User: Which surface of the Brevundimonas DUF6894 domain-containing protein does this nanobody cover?

Target: MTRFHFHAADGTPFRDRHGEELPDLDAARTVALDILTEMLPSRAVEFWDQKSFSVSVKDETGRLVAVLMTMAVVDPEPLADVPPES

Starting nanobody: QVQLVETGGGLVQAGGSLRLSCVASGGTSNIKRMGWFRQAPGKERDFVAGIIFSNGYTYYQDSVKGRFTISRDNAKNTVYLQMNSLKPEDTAVYYCKAIYRSEEYGPITDYVWGRGTLVTVSS

Predicted structure:
Amino acid sequence: MTRFHFHAADGTPFRDRHGEELPDLDAARTVALDILTEMLPSRAVEFWDQKSFSVSVKDETGRLVAVLMTMAVVDPEPLADVPPES
Amino acid sequence: QVQLVETGGGLVQAGGSLRLSCVASGGTSNIKRMGWFRQAPGKERDFVAGIIFSNGYTYYQDSVKGRFTISRDNAKNTVYLQMNSLKPEDTAVYYCKAIYRSEEYGPITDYVWGRGTLVTVSS
């Protein structure tokens, strides 16, 4: 039985101050996935602004035991401010 | 705001069964997970079982796997703990816990405890 803390971020940090007592890492990973799938759709504007959303899992010692990351890579519109060849 | 009421505790002989219920009310649309914990005299509160509302995933303390089953009534924010093959070491006050998200920009999780229901398993 271990306490895990689940933190999320997409430019705005969401702290898990209390944590959750869970029996093992499989449960912690499942909870992390649940948090991601619950929060990400409601934060679509912020996601496309930052092009990332993350859920970090820390154990009771503060060790980072998992990170879930969702990222978007988009084709940039006019790529360069570089002057034309002279 | 979210309130939890446990029922179903009592005295039962070893080998017997009990079913606990936890009814959630007040602001229940934001509940994401619920679980059961227990506290034996002189011990800390210990995890027993949990369920994730979005997909029905369940997880258990090893000592209760195969004997206890957590379930949810889809029509309401109620979870149950079916306790079979009870042993004297299962004697404890059983607490329901709900994990919810109260604000879009607040803490990622918040929680509430129920008042508890006593289970006594006699030999």
């Amino acid at each position: 039985m271990t306490r895990f803390h689940f933190h999320a971020a997409d430019g705005t940090p969401f702290r898990d101050r209390h944590g959750e007592e869970l029996p093992d890492l499989d449960a912690a990973r499942t909870v992390a996935l649940d948090i991601l799938t619950e929060m990400l759709p409601s934060r679509a504007v912020e996601f496309w602004d930052q092009k990332s959303f993350s859920v970090s899992v820390k154990d009771e010692t503060g060790r980072l035991v998992a990170v879930l990351m969702t990222m978007a890579v988009v084709d940039p519109e006019p790529l360069a401010d570089v002057p034309p060849e002279s | 705001q979210v309130q939890l009421v446990e029922t179903g505790g009592g005295l039962v002989q070893a080998g017997g069964s009990l079913r606990l219920s936890c009814v959630a009310s007040g602001g229940t649309s934001n509940i994401k997970r619920m679980g059961w914990f227990r506290q034996a005299p002189g011990k800390e509160r210990d995890f027993v079982a949990g369920i994730i509302f979005s997909n029905g995933y369940t997880y258990y303390q090893d000592s209760v796997k195969g004997r206890f089953t957590i379930s949810r009534d889809n029509a309401k924010n109620t979870v149950y703990l079916q306790m079979n093959s009870l042993k004297p070491e299962d004697t404890a006050v059983y607490y329901c816990k709900a994990i919810y998200r109260s604000e879009e920009y607040g803490p990622i999780t918040d929680y509430v405890w129920g008042r508890g229901t006593l289970v006594t398993v006699s030999s």

Expert: It covers a helical face, including target Thr30, Val31, Asp34 and Glu38, and the adjoining loop and strand from Asp16 to Pro23. Numbering runs sequentially along each chain, without an antibody scheme. Every structure and outcome here is computed, not measured.

User: True or false: mutating the binder with Ile52Leu/Tyr57Lys/Tyr111Arg weakens predicted binding.

Expert: True, sharply. Binder Ile52 sits against target Thr30, Val31 and Asp34, Tyr57 against Thr30, and Tyr111 against His18. The candidate has no reliable placement, so the cause is unclear.

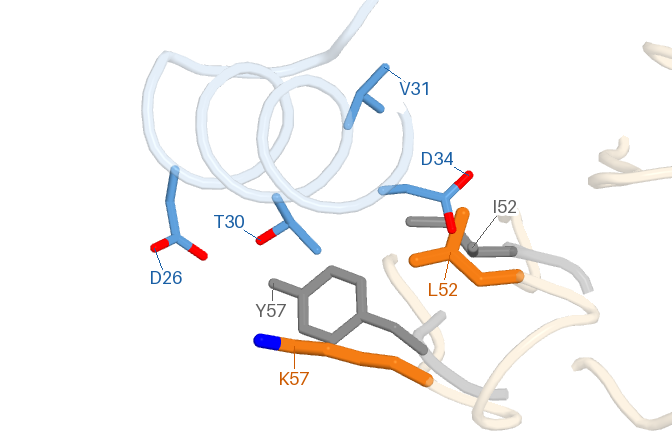
Ile52Leu and Tyr57Lys near target Thr30, Val31 and Asp34, with old side chains gray, new ones orange and target residues blue. Dashes in these pictures mark polar contacts in a single prediction; the text goes by what most predictions agree on, which may be fewer bonds.

User: True or false: Ile99Tyr/Tyr111Arg would outperform the incumbent, the best design so far.

Expert: False, it is predicted to fall far short. Binder Ile99 normally rests on target Glu20, but no dependable complex emerges. Arg111 appears in both candidates, making it suspect, though never tested alone.

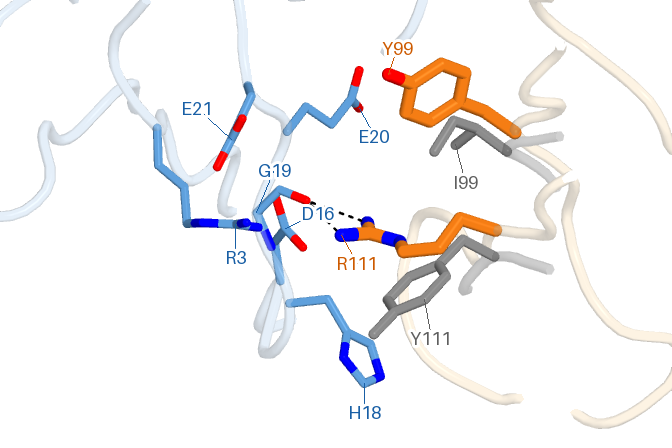
Ile99Tyr and Tyr111Arg near target His18 and Glu20.

User: Is Ser54Ala/Tyr59Phe/Lys97Leu predicted to be the better binder?

Expert: No, far worse, with an uncertain pose. Alanine lacks the hydroxyl that bonds Ser54 to target Asp34. Tyr59, lying on target Leu22, Pro23 and Ala27, also loses its hydroxyl, while Lys97 only grazes target Gly19.

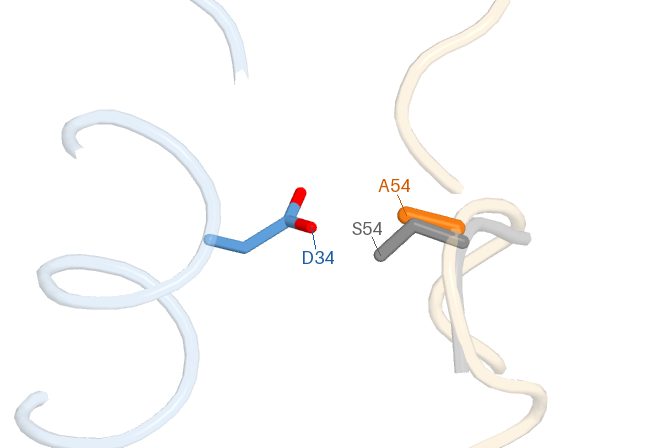
Ser54Ala near target Asp34, overlaid on the incumbent's pose.

User: Does Ile52Ala/Asp110Asn improve affinity?

Expert: No, predicted affinity is much poorer and the placement unresolved. Asp110 has no lasting target contact, while alanine at 52 may leave a gap against the target helix.

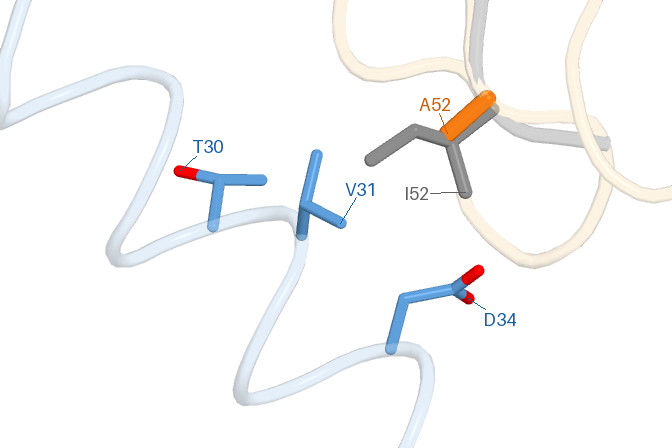
Ile52Ala near target Thr30, Val31 and Asp34.

User: Would Tyr105Trp/Ile108Asp/Tyr111Ile lose grip?

Expert: Yes, its modelled grip loosens greatly, leaving no trustworthy pose. Ile108 contacts target Asp16, Ile35 and Met39, an acidic and greasy setting that probably disfavors aspartate. The ring on target His18 also goes; Tyr105 is only peripheral.

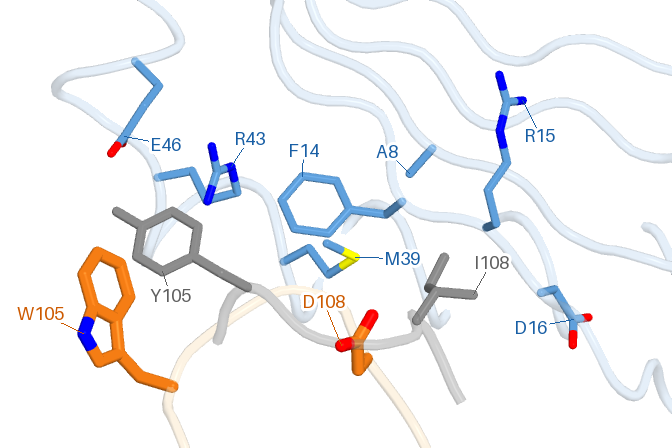
Ile108Asp and Tyr105Trp near target Phe14, Asp16, Met39 and Arg43, overlaid on the incumbent's pose.

User: True or false: Lys32Arg/Ile108Tyr/Thr109Tyr makes a weaker binder.

Expert: False, it is predicted stronger and becomes the incumbent. In CDR3, Tyr108 hydrogen-bonds to the target's Phe6 backbone and lies against Phe14, Arg15, Asp16 and Met39. Tyr109 gives up threonine's bond to target Asp16 for one to Glu38, and covers Ile35 and Met39.

In CDR1, position 32 switches its salt bridge from target Glu38 to Asp34, and binder Tyr111 gains a bond to target His18. Tyrosines plausibly suit this mixed surface by offering both ring and hydroxyl, but the three mutations share the credit.

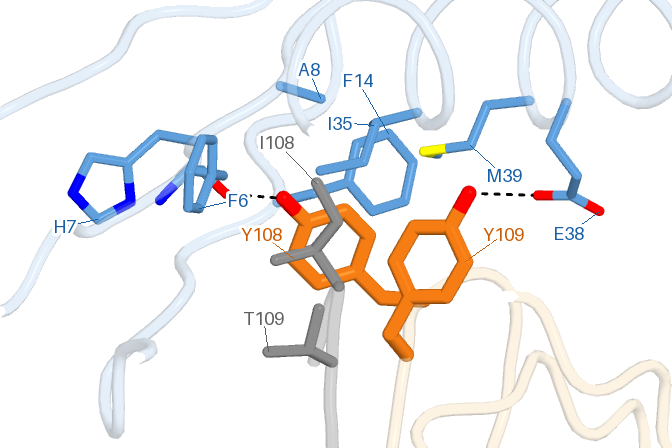
Ile108Tyr and Thr109Tyr near target Phe6, Phe14, Ile35, Glu38 and Met39.

User: True or false: Ile52Phe/Tyr109Met would beat this incumbent.

Expert: False, it is predicted to trail badly and finds no settled pose. Phenylalanine may crowd the target helix, and methionine cannot reproduce tyrosine's bond to target Glu38.

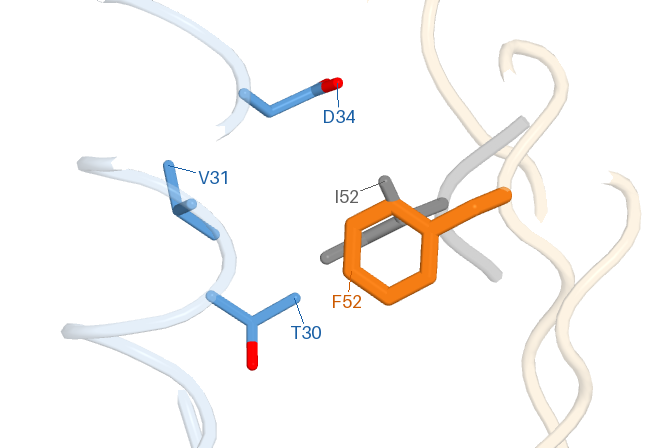
Ile52Phe near target Thr30, Val31 and Asp34.

User: Is Ser54Gly/Tyr109Arg predicted to bind better?

Expert: No, far worse. Gly54 loses the bond to target Asp34, and Arg109 keeps only target Ile35, forming no salt bridge with Glu38. Neighboring Tyr108 loses target Phe6 and Met39, although Pro107 picks up Met39. The two tyrosines may support each other.

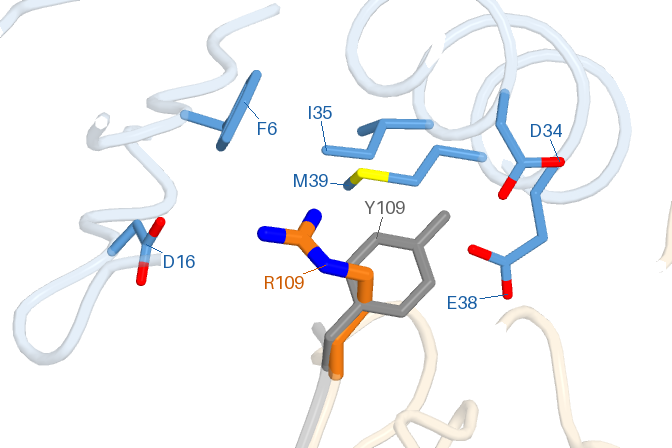
Tyr109Arg near target Ile35, Glu38 and Met39.

User: Does Ile52Trp/Tyr109Phe/Tyr111Phe raise affinity?

Expert: No, computed affinity drops steeply, without a credible pose. The phenylalanines lack the hydroxyls that bond to target Glu38 and His18, and tryptophan may be too bulky at 52.

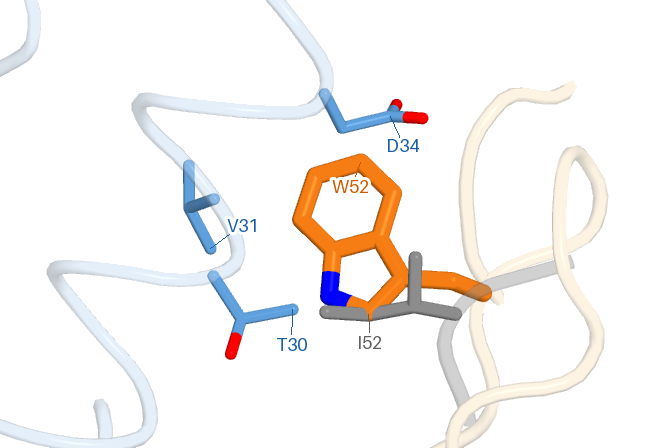
Ile52Trp near target Thr30, Val31 and Asp34.

User: Would Ile52Tyr/Pro107Ser/Tyr108Phe loosen the hold?

Expert: Yes, greatly, in a prediction that cannot place it firmly. Position 52 again grows, the proline resting on target Phe14 goes, and Phe108 has no hydroxyl for the target's Phe6 backbone. Any could matter.

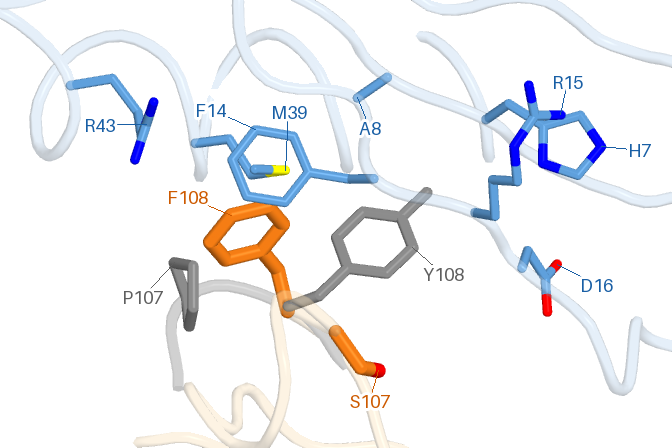
Tyr108Phe and Pro107Ser near target Phe14, Arg15 and Asp16, overlaid on the incumbent's pose.

User: True or false: Ile99Pro/Tyr108Arg/Tyr111Glu weakens binding.

Expert: True, predicted binding is much weaker. Arg108 and Glu111 keep no stable contacts where the tyrosines grip the target's Phe6 to His18 stretch, and Pro99 only brushes Glu20. Binder Arg32 gains a salt bridge to target Glu38, apparently too little to compensate.

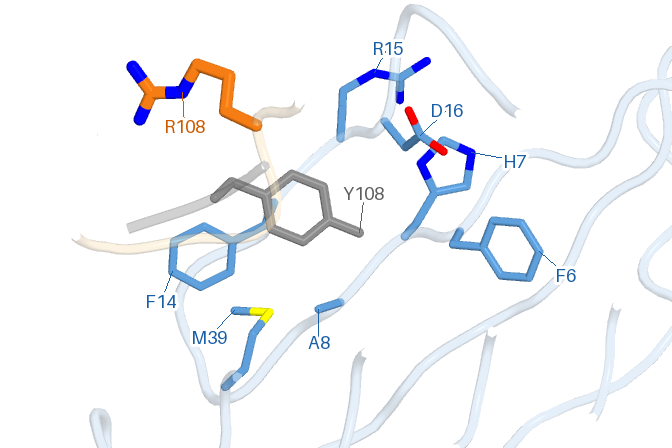
Tyr108Arg near target Phe6, Phe14, Asp16 and Met39.

User: True or false: Tyr57Glu/Arg101Thr/Tyr108Phe would outperform the incumbent.

Expert: False, it is expected to do far worse. Glu57 keeps target Thr30 but loses Ala27, and Thr101 forfeits arginine's salt bridge to target Glu38. Phe108 merely skims target Arg15 despite retaining the ring, suggesting that the hydroxyl anchors it, though the other mutations may contribute.

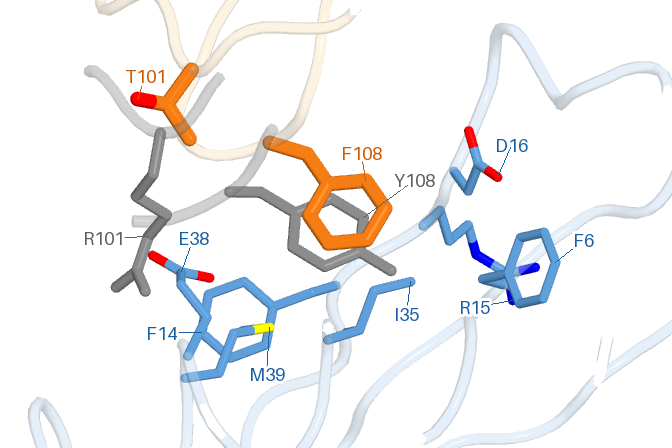
Tyr108Phe and Arg101Thr near target Phe6, Arg15, Glu38 and Met39.

User: Is Arg33Gly/Ser54Gln/Pro107Ala predicted to be better?

Expert: No, far worse, with no clear binding mode. Binder Arg33 pairs with both target Glu20 and Asp34 and lies on Val31, none of which glycine can replace. The contacts from Ser54 to target Asp34 and Pro107 to Phe14 are also at stake.

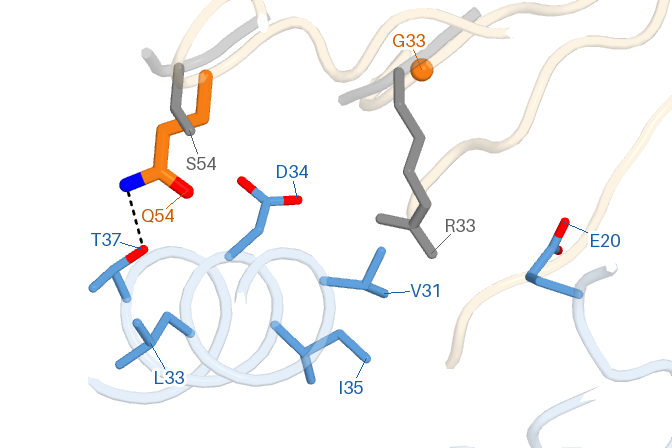
Arg33Gly and Ser54Gln near target Glu20, Val31 and Asp34.

User: Does Ile52Val/Ser102Asp give better affinity?

Expert: Yes, predicted affinity improves, and it becomes the incumbent. Val52 keeps target Thr30 and Asp34 but releases Val31, while position 102 has no consistent contact before or after. Binder Asn30 and Glu103 gain hydrogen bonds to target Glu38 and Ser42, respectively, though Tyr109 slips off Met39. A smaller, still β-branched residue may let the loops settle, but neither mutation is isolated.

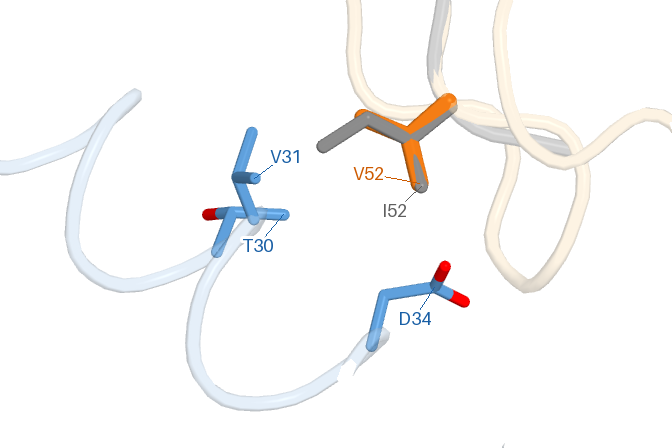
Ile52Val near target Thr30, Val31 and Asp34.

User: Would Ser54Asn/Tyr57Leu/Arg101Leu lose grip?

Expert: Yes, severely in the prediction, with no convincing pose. Arg101 now forms a salt bridge with target Glu38, touches Met39 and bonds to Ser42; leucine can make neither polar link. The serine at target Asp34 and the ring over Ala27 and Thr30 go too.

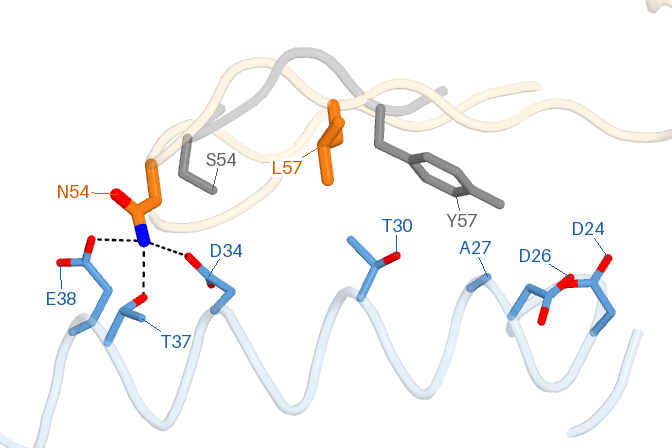
Tyr57Leu and Ser54Asn near target Ala27, Thr30 and Asp34.

User: True or false: Arg32Gln/Ser54Thr/Arg101Phe is a weaker binder.

Expert: True, it is predicted far weaker, and its position is uncertain. Threonine retains a hydroxyl at 54, but removing the arginines that pair with target Asp34 and Glu38 probably costs attraction to this acidic helix.

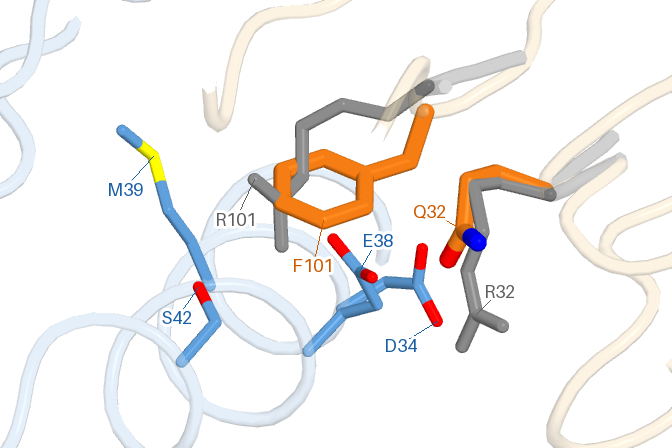
Arg101Phe and Arg32Gln near target Asp34, Glu38 and Ser42, overlaid on the incumbent's pose.

User: True or false: Phe53Met/Gly56Asn/Tyr111His would surpass the incumbent.

Expert: True, it is predicted to bind better and takes over. His111 stays against target His18 without tyrosine's hydrogen bond, and positions 53 and 56 make no persistent contact either way. Framework Phe47 gains target Glu21, and Tyr109 regains Met39. The benefit may be indirect, since the mutated residues' own contacts don't explain it.

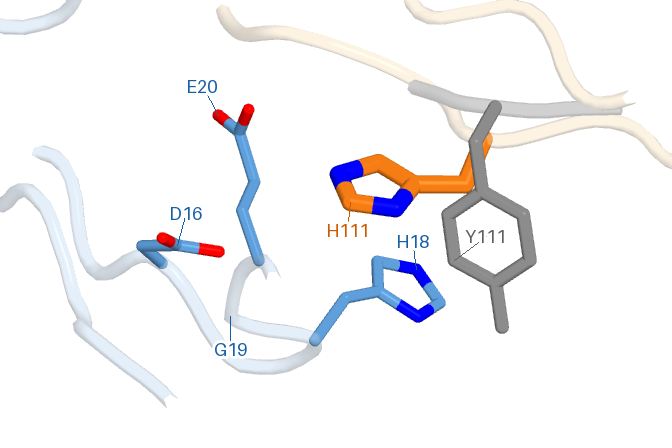
Tyr111His near target Asp16 and His18.

User: Is Ser54His/Lys97His/Tyr108Asp predicted to be the better binder?

Expert: No, predicted worse. His54 preserves the bond to target Asp34 and adds packing there, while His97 loses a faint touch on target Gly19. Asp108 only grazes target Phe14, surrendering tyrosine's backbone bond and broad packing, which is the likeliest cost.

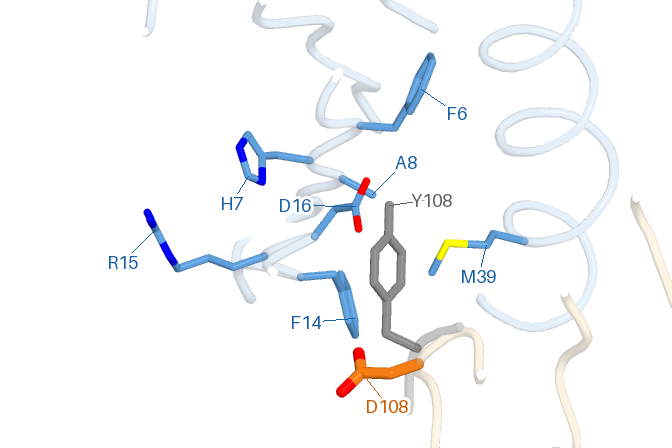
Tyr108Asp near target Phe6, Phe14, Asp16 and Met39.

User: Which design comes out best overall?

Expert: The one carrying Lys32Arg/Ile52Val/Phe53Met/Gly56Asn/Ser102Asp/Ile108Tyr/Thr109Tyr/Tyr111His. It is predicted to bind far better than the start, with a confidently modelled interface.

Final nanobody: QVQLVETGGGLVQAGGSLRLSCVASGGTSNIRRMGWFRQAPGKERDFVAGIVMSNNYTYYQDSVKGRFTISRDNAKNTVYLQMNSLKPEDTAVYYCKAIYRDEEYGPYYDHVWGRGTLVTVSS

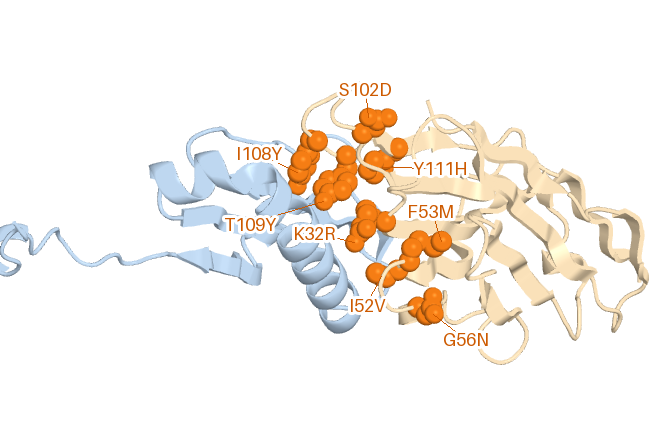
The final complex, with the target pale blue, the binder pale orange and side chains that differ from the start as orange spheres.

User: What does this target want from a binder?

Expert: The predictions favor arginines at binder positions 32, 33 and 101, facing target Glu20, Asp34 and Glu38, with a hydrogen-bond donor such as serine at 54 for Asp34. They favor tyrosines at 108 and 109, whose rings cover target Phe14, Ile35 and Met39 while bonding to the Phe6 backbone and Glu38.

Binder position 52 appears to suit a compact β-branched residue, and 111 a ring such as histidine against target His18. Binder Phe47, Tyr57, Tyr59, Ile99 and Pro107 supply the surrounding packing.

Since mutations always come in groups, these preferences are inferences. They argue against aromatic bulk at 52, charged side chains at 108, 109 or 111, losing the hydroxyls at 108 and 109, and removing the arginines that meet the target's acids.